The binder covers a patch of a bacterial MaoC-like domain-containing protein where loops bearing nonpolar and aromatic side chains lie beside strands rich in charged ones. It is a 63-residue minibinder that meets this surface mainly with two helices.

Target sequence: MQKGITFEGFHRGDRFTTGRRTVTETDVMQFVCLVGLFEPLFIDAEYIRNESLFGERIAPGSLTFGMAEGLTVQTGIIHGTAMAFVGLERMRLYAPVKVGDTIQVEIEVLDAKEVKSRGGGIVVFRQVVRNQQKDAVMEYDVSRMIRGARQEEKEGRSQ

Starting binder: GPPMTAKQFEARMSEKNRRLTAARKILEKNPNDKAAQAEDEAVVAEMLALNKEFYGQHNVEPF

Folding the sequences together gives this model.
Amino acid sequence: MQKGITFEGFHRGDRFTTGRRTVTETDVMQFVCLVGLFEPLFIDAEYIRNESLFGERIAPGSLTFGMAEGLTVQTGIIHGTAMAFVGLERMRLYAPVKVGDTIQVEIEVLDAKEVKSRGGGIVVFRQVVRNQQKDAVMEYDVSRMIRGARQEEKEGRSQ
Amino acid sequence: GPPMTAKQFEARMSEKNRRLTAARKILEKNPNDKAAQAEDEAVVAEMLALNKEFYGQHNVEPF
Repeated sequence: MQKGITFEGFHRGDRFTTGRRTVTETDVMQFVCLVGLFEPLFIDAEYIRNESLFGERIAPGSLTFGMAEGLTVQTGIIHGTAMAFVGLERMRLYAPVKVGDTIQVEIEVLDAKEVKSRGGGIVVFRQVVRNQQKDAVMEYDVSRMIRGARQEEKEGRSQ
Repeated sequence: GPPMTAKQFEARMSEKNRRLTAARKILEKNPNDKAAQAEDEAVVAEMLALNKEFYGQHNVEPF
């Protein structure tokens, strides 16, 4: 995979679109087991069918967020240039994501602020998770520390 | 009246999503369009309020 965009290559208004991913029951159950979300809403099929609000298995919001981050990584735009996940703000869930739904992320750069001591900066991305109907089901602003071009050149030459 | 059903919630949220998408398409071409900015802000506020109304009627938090 080609190296991602360095800090200087991100500009306010830049847009990227990820690939798509279908949310499966296996994805939900693996996540539930991994993080210990053992609630009737996620582990009890009779509860889900008879008592839950939507009557069917839905993805935990935290799983949808994790999948959105994975789809973002798969674009390559931050491959090898992301140094840190700095912050997450304004996470909003608009609609449930159900088993069988296909999600895709639309990404917009909201801001890019240099951190001179690091030779790069913090880039703020608005990430909108859309389903197969093109409805926004989740959105959030994520801040990442992104390596600068001088740092990449220096490390490449030294390695 | 009766509490909003999940089907009603989903339909209303989908309608608000169409408005949001339309506003954001305008903003993509013209980021400083004041009417589209106002519509985006209004629709997001309506979506959050609808979320609160639906989950509040069922005494749960959004996921």

All structures and outcomes here come from computation, so each verdict reflects a predicted interface rather than a measured affinity. Each candidate is made from the running best, initially the starting binder, and compared with it. Substitutions are always in the binder.

## Candidate 1

What does A6G do near the start of helix 1?

Prediction: A6G is computed to be neutral and is not kept. Alanine rests against target F54, whereas glycine only grazes target L53 and F54. Binder E10 also picks up a contact with target P96. The methyl group appears to contribute little on balance.

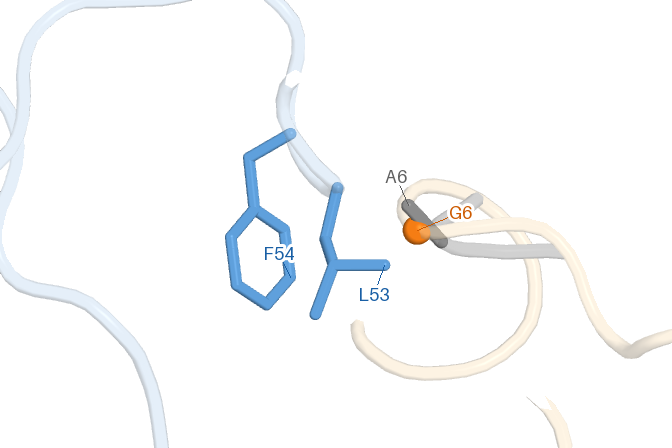
A6G beside target L53 and F54, with the old side chain in gray, the new one in orange and target residues in blue. The close-ups each come from a single predicted structure, whose polar contacts are dashed; the text follows the consensus of the predictions, so the two can differ.

## Candidate 2

How does L20F, an aromatic substitution in helix 1, fare?

Prediction: L20F is predicted to improve binding and joins the running best. Leucine hardly reaches target A136, but phenylalanine lies against both A136 and Y94. The larger ring probably covers nonpolar surface that leucine leaves open. A close approach between two positive residues, binder R24 and target R130, also disappears.

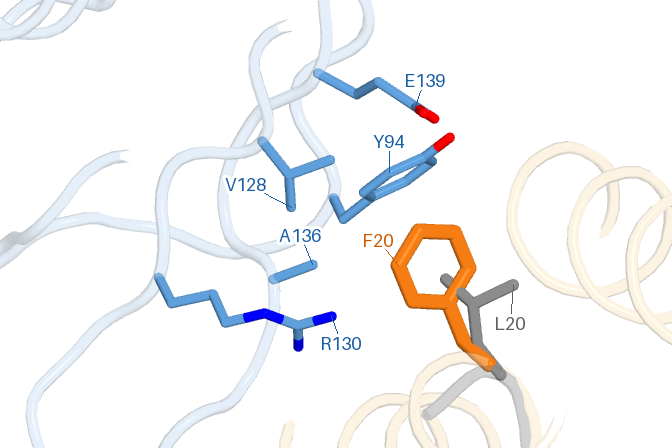
L20F among target Y94, V128, R130, A136 and E139.

## Candidate 3

What follows from F20I+Y55F, one substitution in each helix?

Prediction: F20I+Y55F is computed to be strongly unfavorable and is dropped. Beforehand, binder F20 contacts target Y94 and A136, and binder Y55 contacts target L53 and F54. The variant cannot be placed reliably, so its contacts are unknown. Losing the ring at 20, the hydroxyl at 55 or both could be responsible.

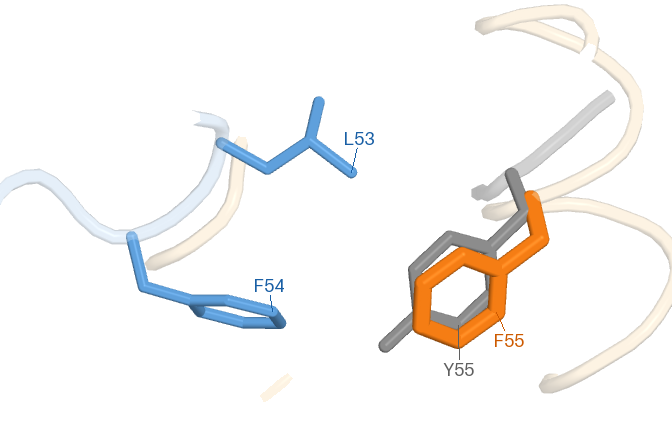
Y55F next to target L53 and F54.

## Candidate 4

What happens when M47F puts a ring in helix 2?

Prediction: With M47F the design is predicted to bind more weakly, so methionine stays. Either side chain touches target Y94, but the variant loses the hydrogen bond from binder S14 to target D135. A rigid ring may fit less easily than flexible methionine, shifting the neighboring helix.

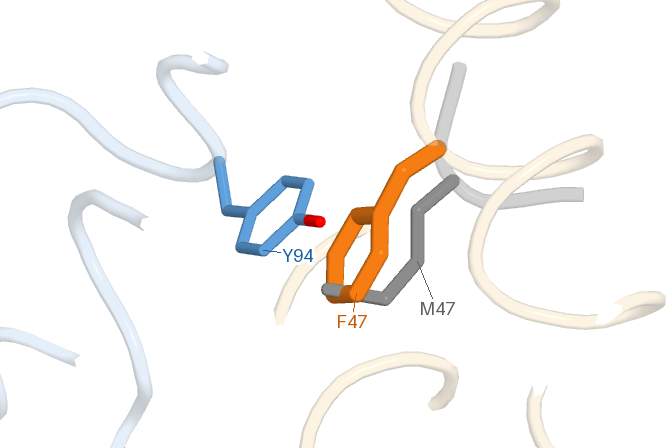
M47F alongside target Y94.

## Candidate 5

How does helix 1 respond to N17L, which trades an amide for a nonpolar group?

Prediction: N17L is predicted to impair binding severely and is discarded. Asparagine sits against target D135 and A136 and hydrogen-bonds to the A136 backbone. No dependable arrangement emerges with leucine. It is similar in size but cannot form that bond, which suggests that the polar group matters here.

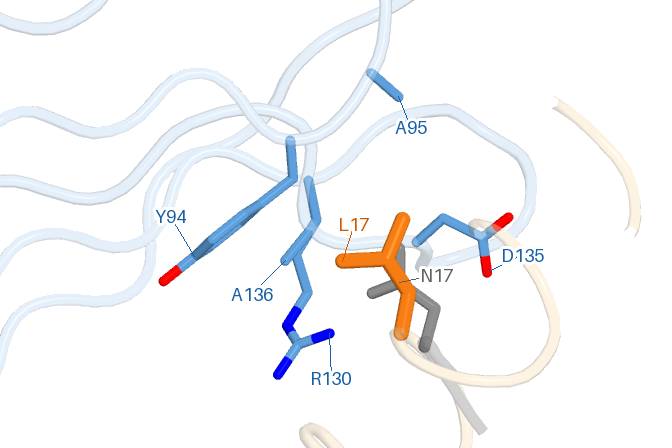
N17L, overlaid on the earlier design's pose, with target Y94, A95, R130, D135 and A136.

## Candidate 6

What is the effect of E28V, late in helix 1?

Prediction: E28V is predicted to leave binding about the same, and glutamate is retained. Both residues lean on target R15. Although only glutamate can complement the arginine's positive charge, that pairing seems to add little at this spot.

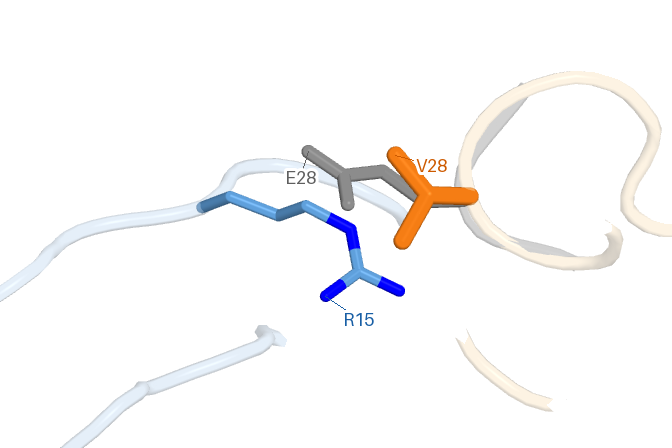
E28V beside target R15.

## Candidate 7

What does N51D do in helix 2?

Prediction: The N51D variant is predicted to bind far more weakly and is set aside. Asparagine hydrogen-bonds to the backbone of target L93, while the aspartate variant has no trustworthy placement. Aspartate has nearly the same shape but, when charged, cannot donate a hydrogen bond. If the partner is a backbone carbonyl, the swap would leave a negative charge facing an oxygen.

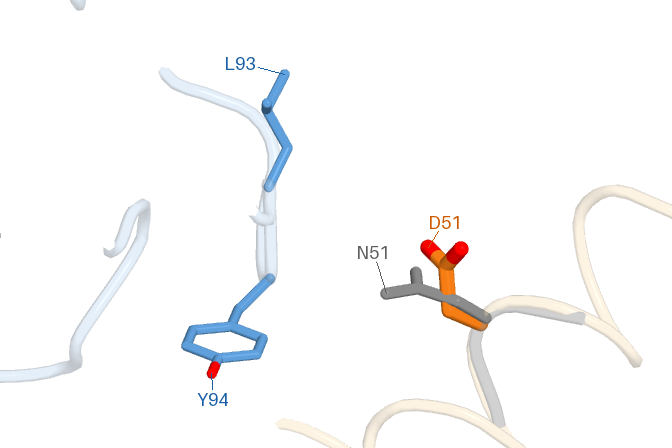
N51D, superimposed on the earlier design's pose, with target L93 and Y94.

## Candidate 8

How does M13Q+F63Q, which brings in two glutamines, compare?

Prediction: M13Q+F63Q is computed to be favorable, and both substitutions are carried forward. In helix 1, methionine's packing against target Y94 gives way to a hydrogen bond from glutamine to that residue's backbone. At the binder's tail, position 63 exchanges target F42 and P60 for L41. Binder E10 also gains contact with target P96. The new hydrogen bond is a plausible cause, but neither substitution is tested alone.

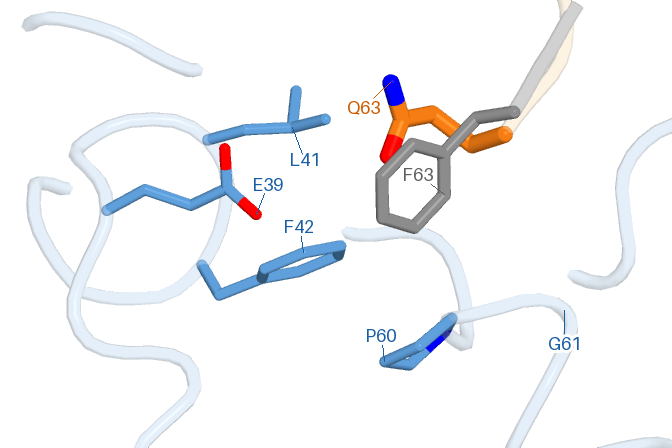
F63Q near target E39, L41, F42, P60 and G61.

## Candidate 9

What comes of N30D, in the loop between the helices?

Prediction: N30D is computed to make no appreciable difference and is not adopted. Neither residue keeps up any contact with the target, which probably explains why the added charge is tolerated.

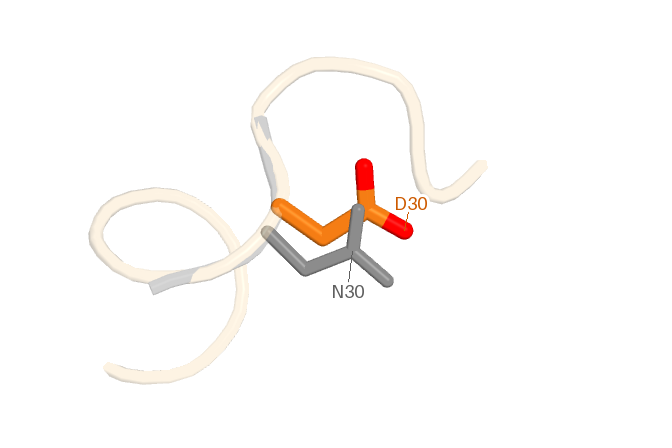
N30D, with no target residue near enough to be drawn.

## Candidate 10

How does N51R, with its long, positive side chain, fare in helix 2?

Prediction: With N51R the design is predicted to bind more tightly, and it becomes the running best. Arginine preserves the hydrogen bond to the target L93 backbone and adds packing against L93 and Y94. Binder V44 and L48 now reach target Y94 too, while binder E10, V60 and Q63 lose touch with target P96, L53 and L41, respectively. Like asparagine and unlike aspartate, arginine is a hydrogen-bond donor, and its length probably lets it cover more of this target loop.

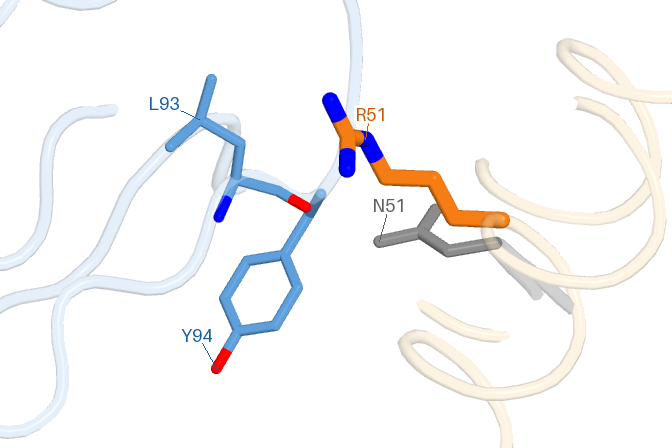
N51R against target L93 and Y94.

## Candidate 11

What does H58F do toward the end of helix 2?

Prediction: H58F is computed to be unfavorable, so histidine remains. Both rings rest on target L53, and the contacts do not explain the difference.

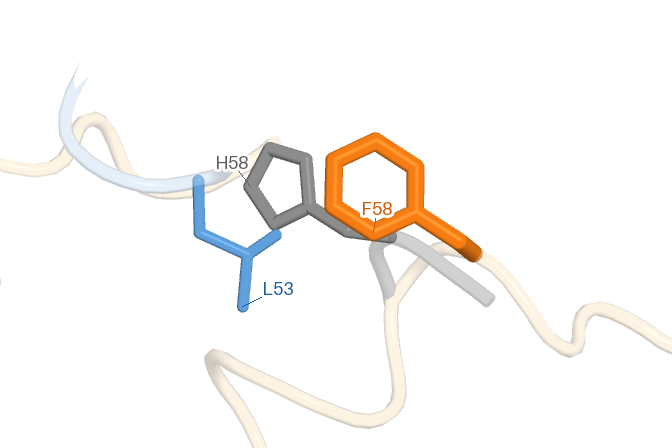
H58F next to target L53.

## Candidate 12

What is the effect of F54L in the binder's second helix?

Prediction: Predicted binding is essentially unchanged by F54L, and the running best keeps phenylalanine. Leucine contacts target L53 and F54 just as the ring does, although binder Y55 loses its contact with target F54. A sizable nonpolar side chain seems sufficient here, aromatic or not.

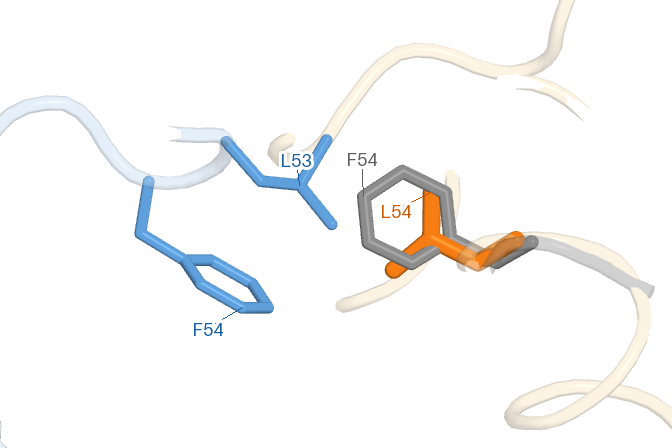
Binder F54L facing target L53 and F54.

## Candidate 13

What happens with Q13M+R51Y, which restores one starting residue and adds a ring?

Prediction: Q13M+R51Y is predicted to impair binding and is not kept. Methionine touches target Y94 and tyrosine touches target L93 and Y94, but both hydrogen bonds to that loop's backbone vanish. Binder S14 also loses its bond to target D135, and binder V44 and Y55 lose contact with target Y94 and F54, respectively. Packing alone seems a poor replacement for those bonds, though the cost cannot be divided between the substitutions.

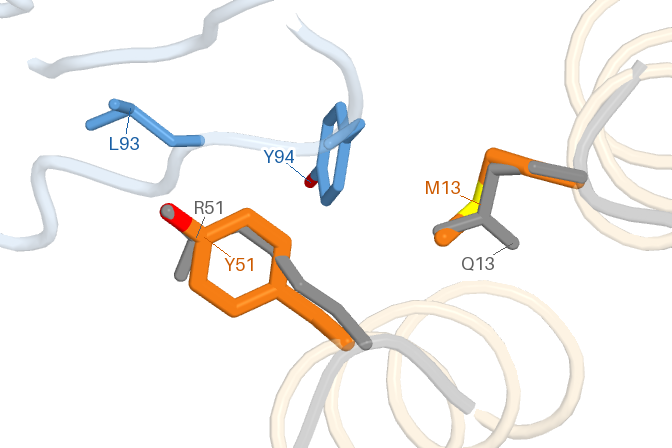
Q13M+R51Y around target L93 and Y94.

## Candidate 14

How does F20L+R51N, a return to two starting residues, compare?

Prediction: The F20L+R51N variant is predicted to bind more weakly, leaving the running best in place. Binder F20 by now contacts target Y94, V128 and A136, whereas leucine only brushes A136. Asparagine keeps the bond to the target L93 backbone but lacks arginine's packing. Binder V44 and L48 let go of target Y94, and binder R24 again nears target R130, although binder E10 regains target P96. The result agrees with the separate gains from L20F and N51R.

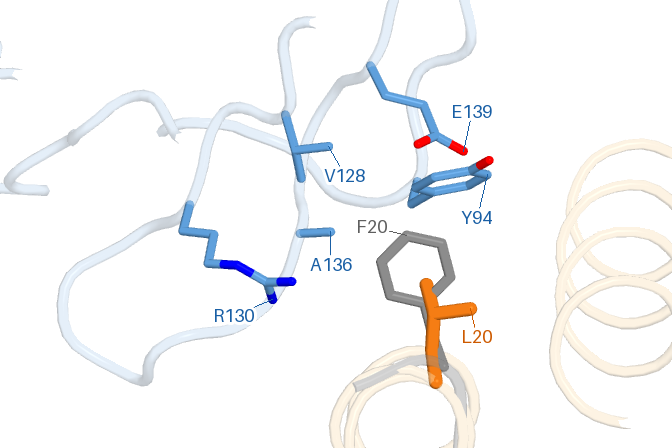
F20L among target Y94, V128, R130, A136 and E139.

## Candidate 15

What follows from Y55N in helix 2?

Prediction: Y55N is computed to be highly unfavorable, and tyrosine stays. Its ring lies against target L53 and F54, while the asparagine variant yields no reliable complex. A short, polar side chain probably cannot cover this nonpolar pair. The other candidate that alters this tyrosine, F20I+Y55F, also fares very poorly, so a ring alone cannot be assumed to suffice.

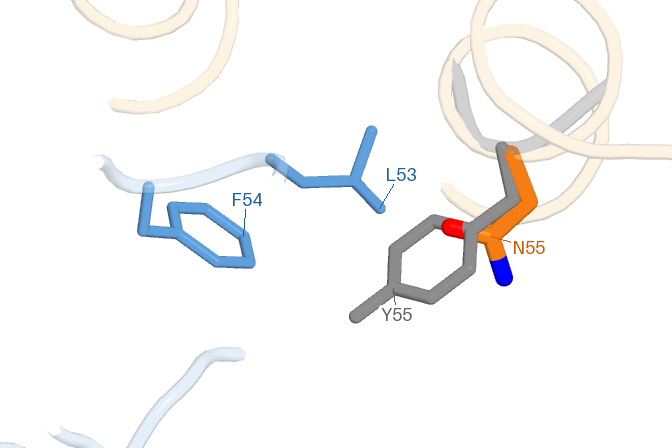
Y55N, laid over the earlier design's pose, with target L53 and F54.

## Candidate 16

What does F9H, an exchange of rings in helix 1, do?

Prediction: F9H is predicted to impair binding and is dropped. Phenylalanine presses on target F54, whereas histidine only skims target Y94, A95 and P96. Binder E10 loses its contact with target F54 as well. The smaller, more polar ring appears less suited to that hydrophobic side chain.

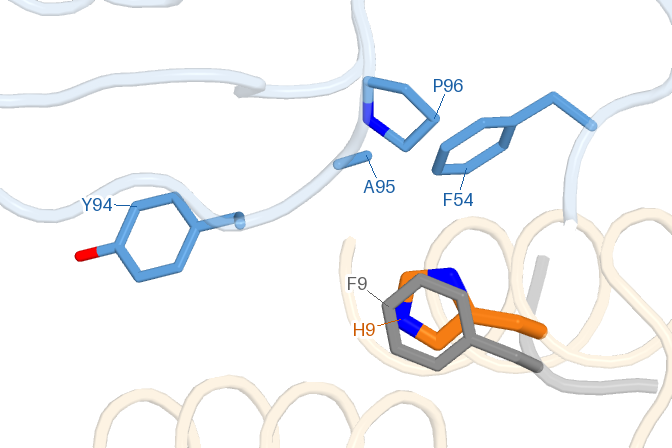
F9H near target F54, Y94, A95 and P96.

## Candidate 17

How does helix 1 respond to F20W+R24Q?

Prediction: With F20W+R24Q the design is predicted to bind much more weakly, and neither substitution is kept. Tryptophan still contacts target Y94 and A136 but meets E139 instead of V128. Glutamine gives up arginine's salt bridge to target E139, along with its like-charge approach to R126, and only grazes target R15 and R126. The hydrogen bond from binder T21 to target R130 also disappears. Crowding by the larger ring, loss of the salt bridge or both may be responsible.

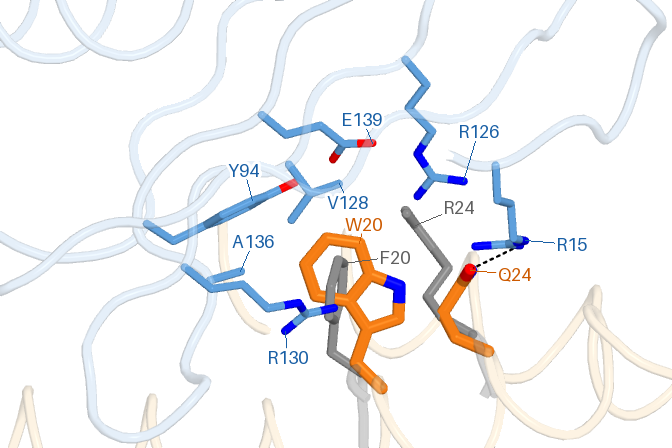
F20W+R24Q with target R15, Y94, R126, V128, R130, A136 and E139.

## The resulting design

The overall best is candidate 10, which carries M13Q+L20F+N51R+F63Q. It is predicted to bind far more tightly than the starting binder, and its interface is modelled with confidence.

Final binder: GPPMTAKQFEARQSEKNRRFTAARKILEKNPNDKAAQAEDEAVVAEMLALRKEFYGQHNVEPQ

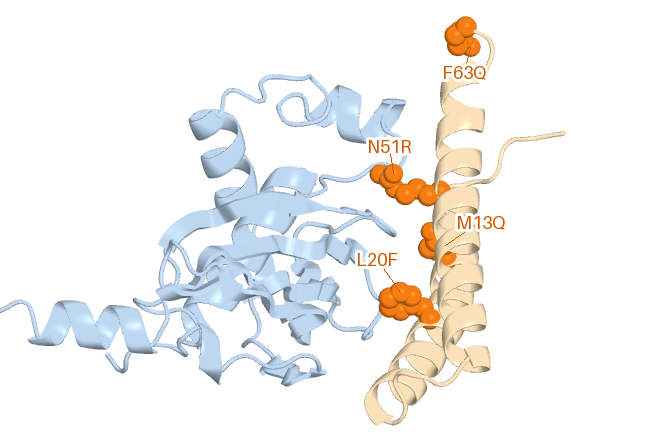
The whole final complex, with the target in pale blue, the binder in pale orange and the side chains that differ from the start as orange spheres.

## What this target wants

The predictions favor side chains that hydrogen-bond to the target's loop backbones: binder N17 to target A136, R51 to target L93 and, less certainly, Q13 to target Y94. At 51, a long donor that also packs does best. Around target Y94, they favor phenylalanine over leucine at binder position 20, and methionine over phenylalanine at 47.

Target L53 and F54 form a second patch, best covered by binder F9, Y55 and H58, with either phenylalanine or leucine at binder position 54. The polar links from binder S14, T21 and R24 to target D135, R130 and E139 look worth preserving, though none is tested alone. Binder positions 6, 28 and 30 tolerate the substitutions tried.

The predictions most strongly disfavor leucine at 17, aspartate at 51, asparagine at 55, and the pairs F20I+Y55F and F20W+R24Q. They also argue against adding hydrophobic rings indiscriminately: phenylalanine is favorable at 20, where it reaches new surface, but unfavorable at 47 and 58, where it only takes over an existing contact.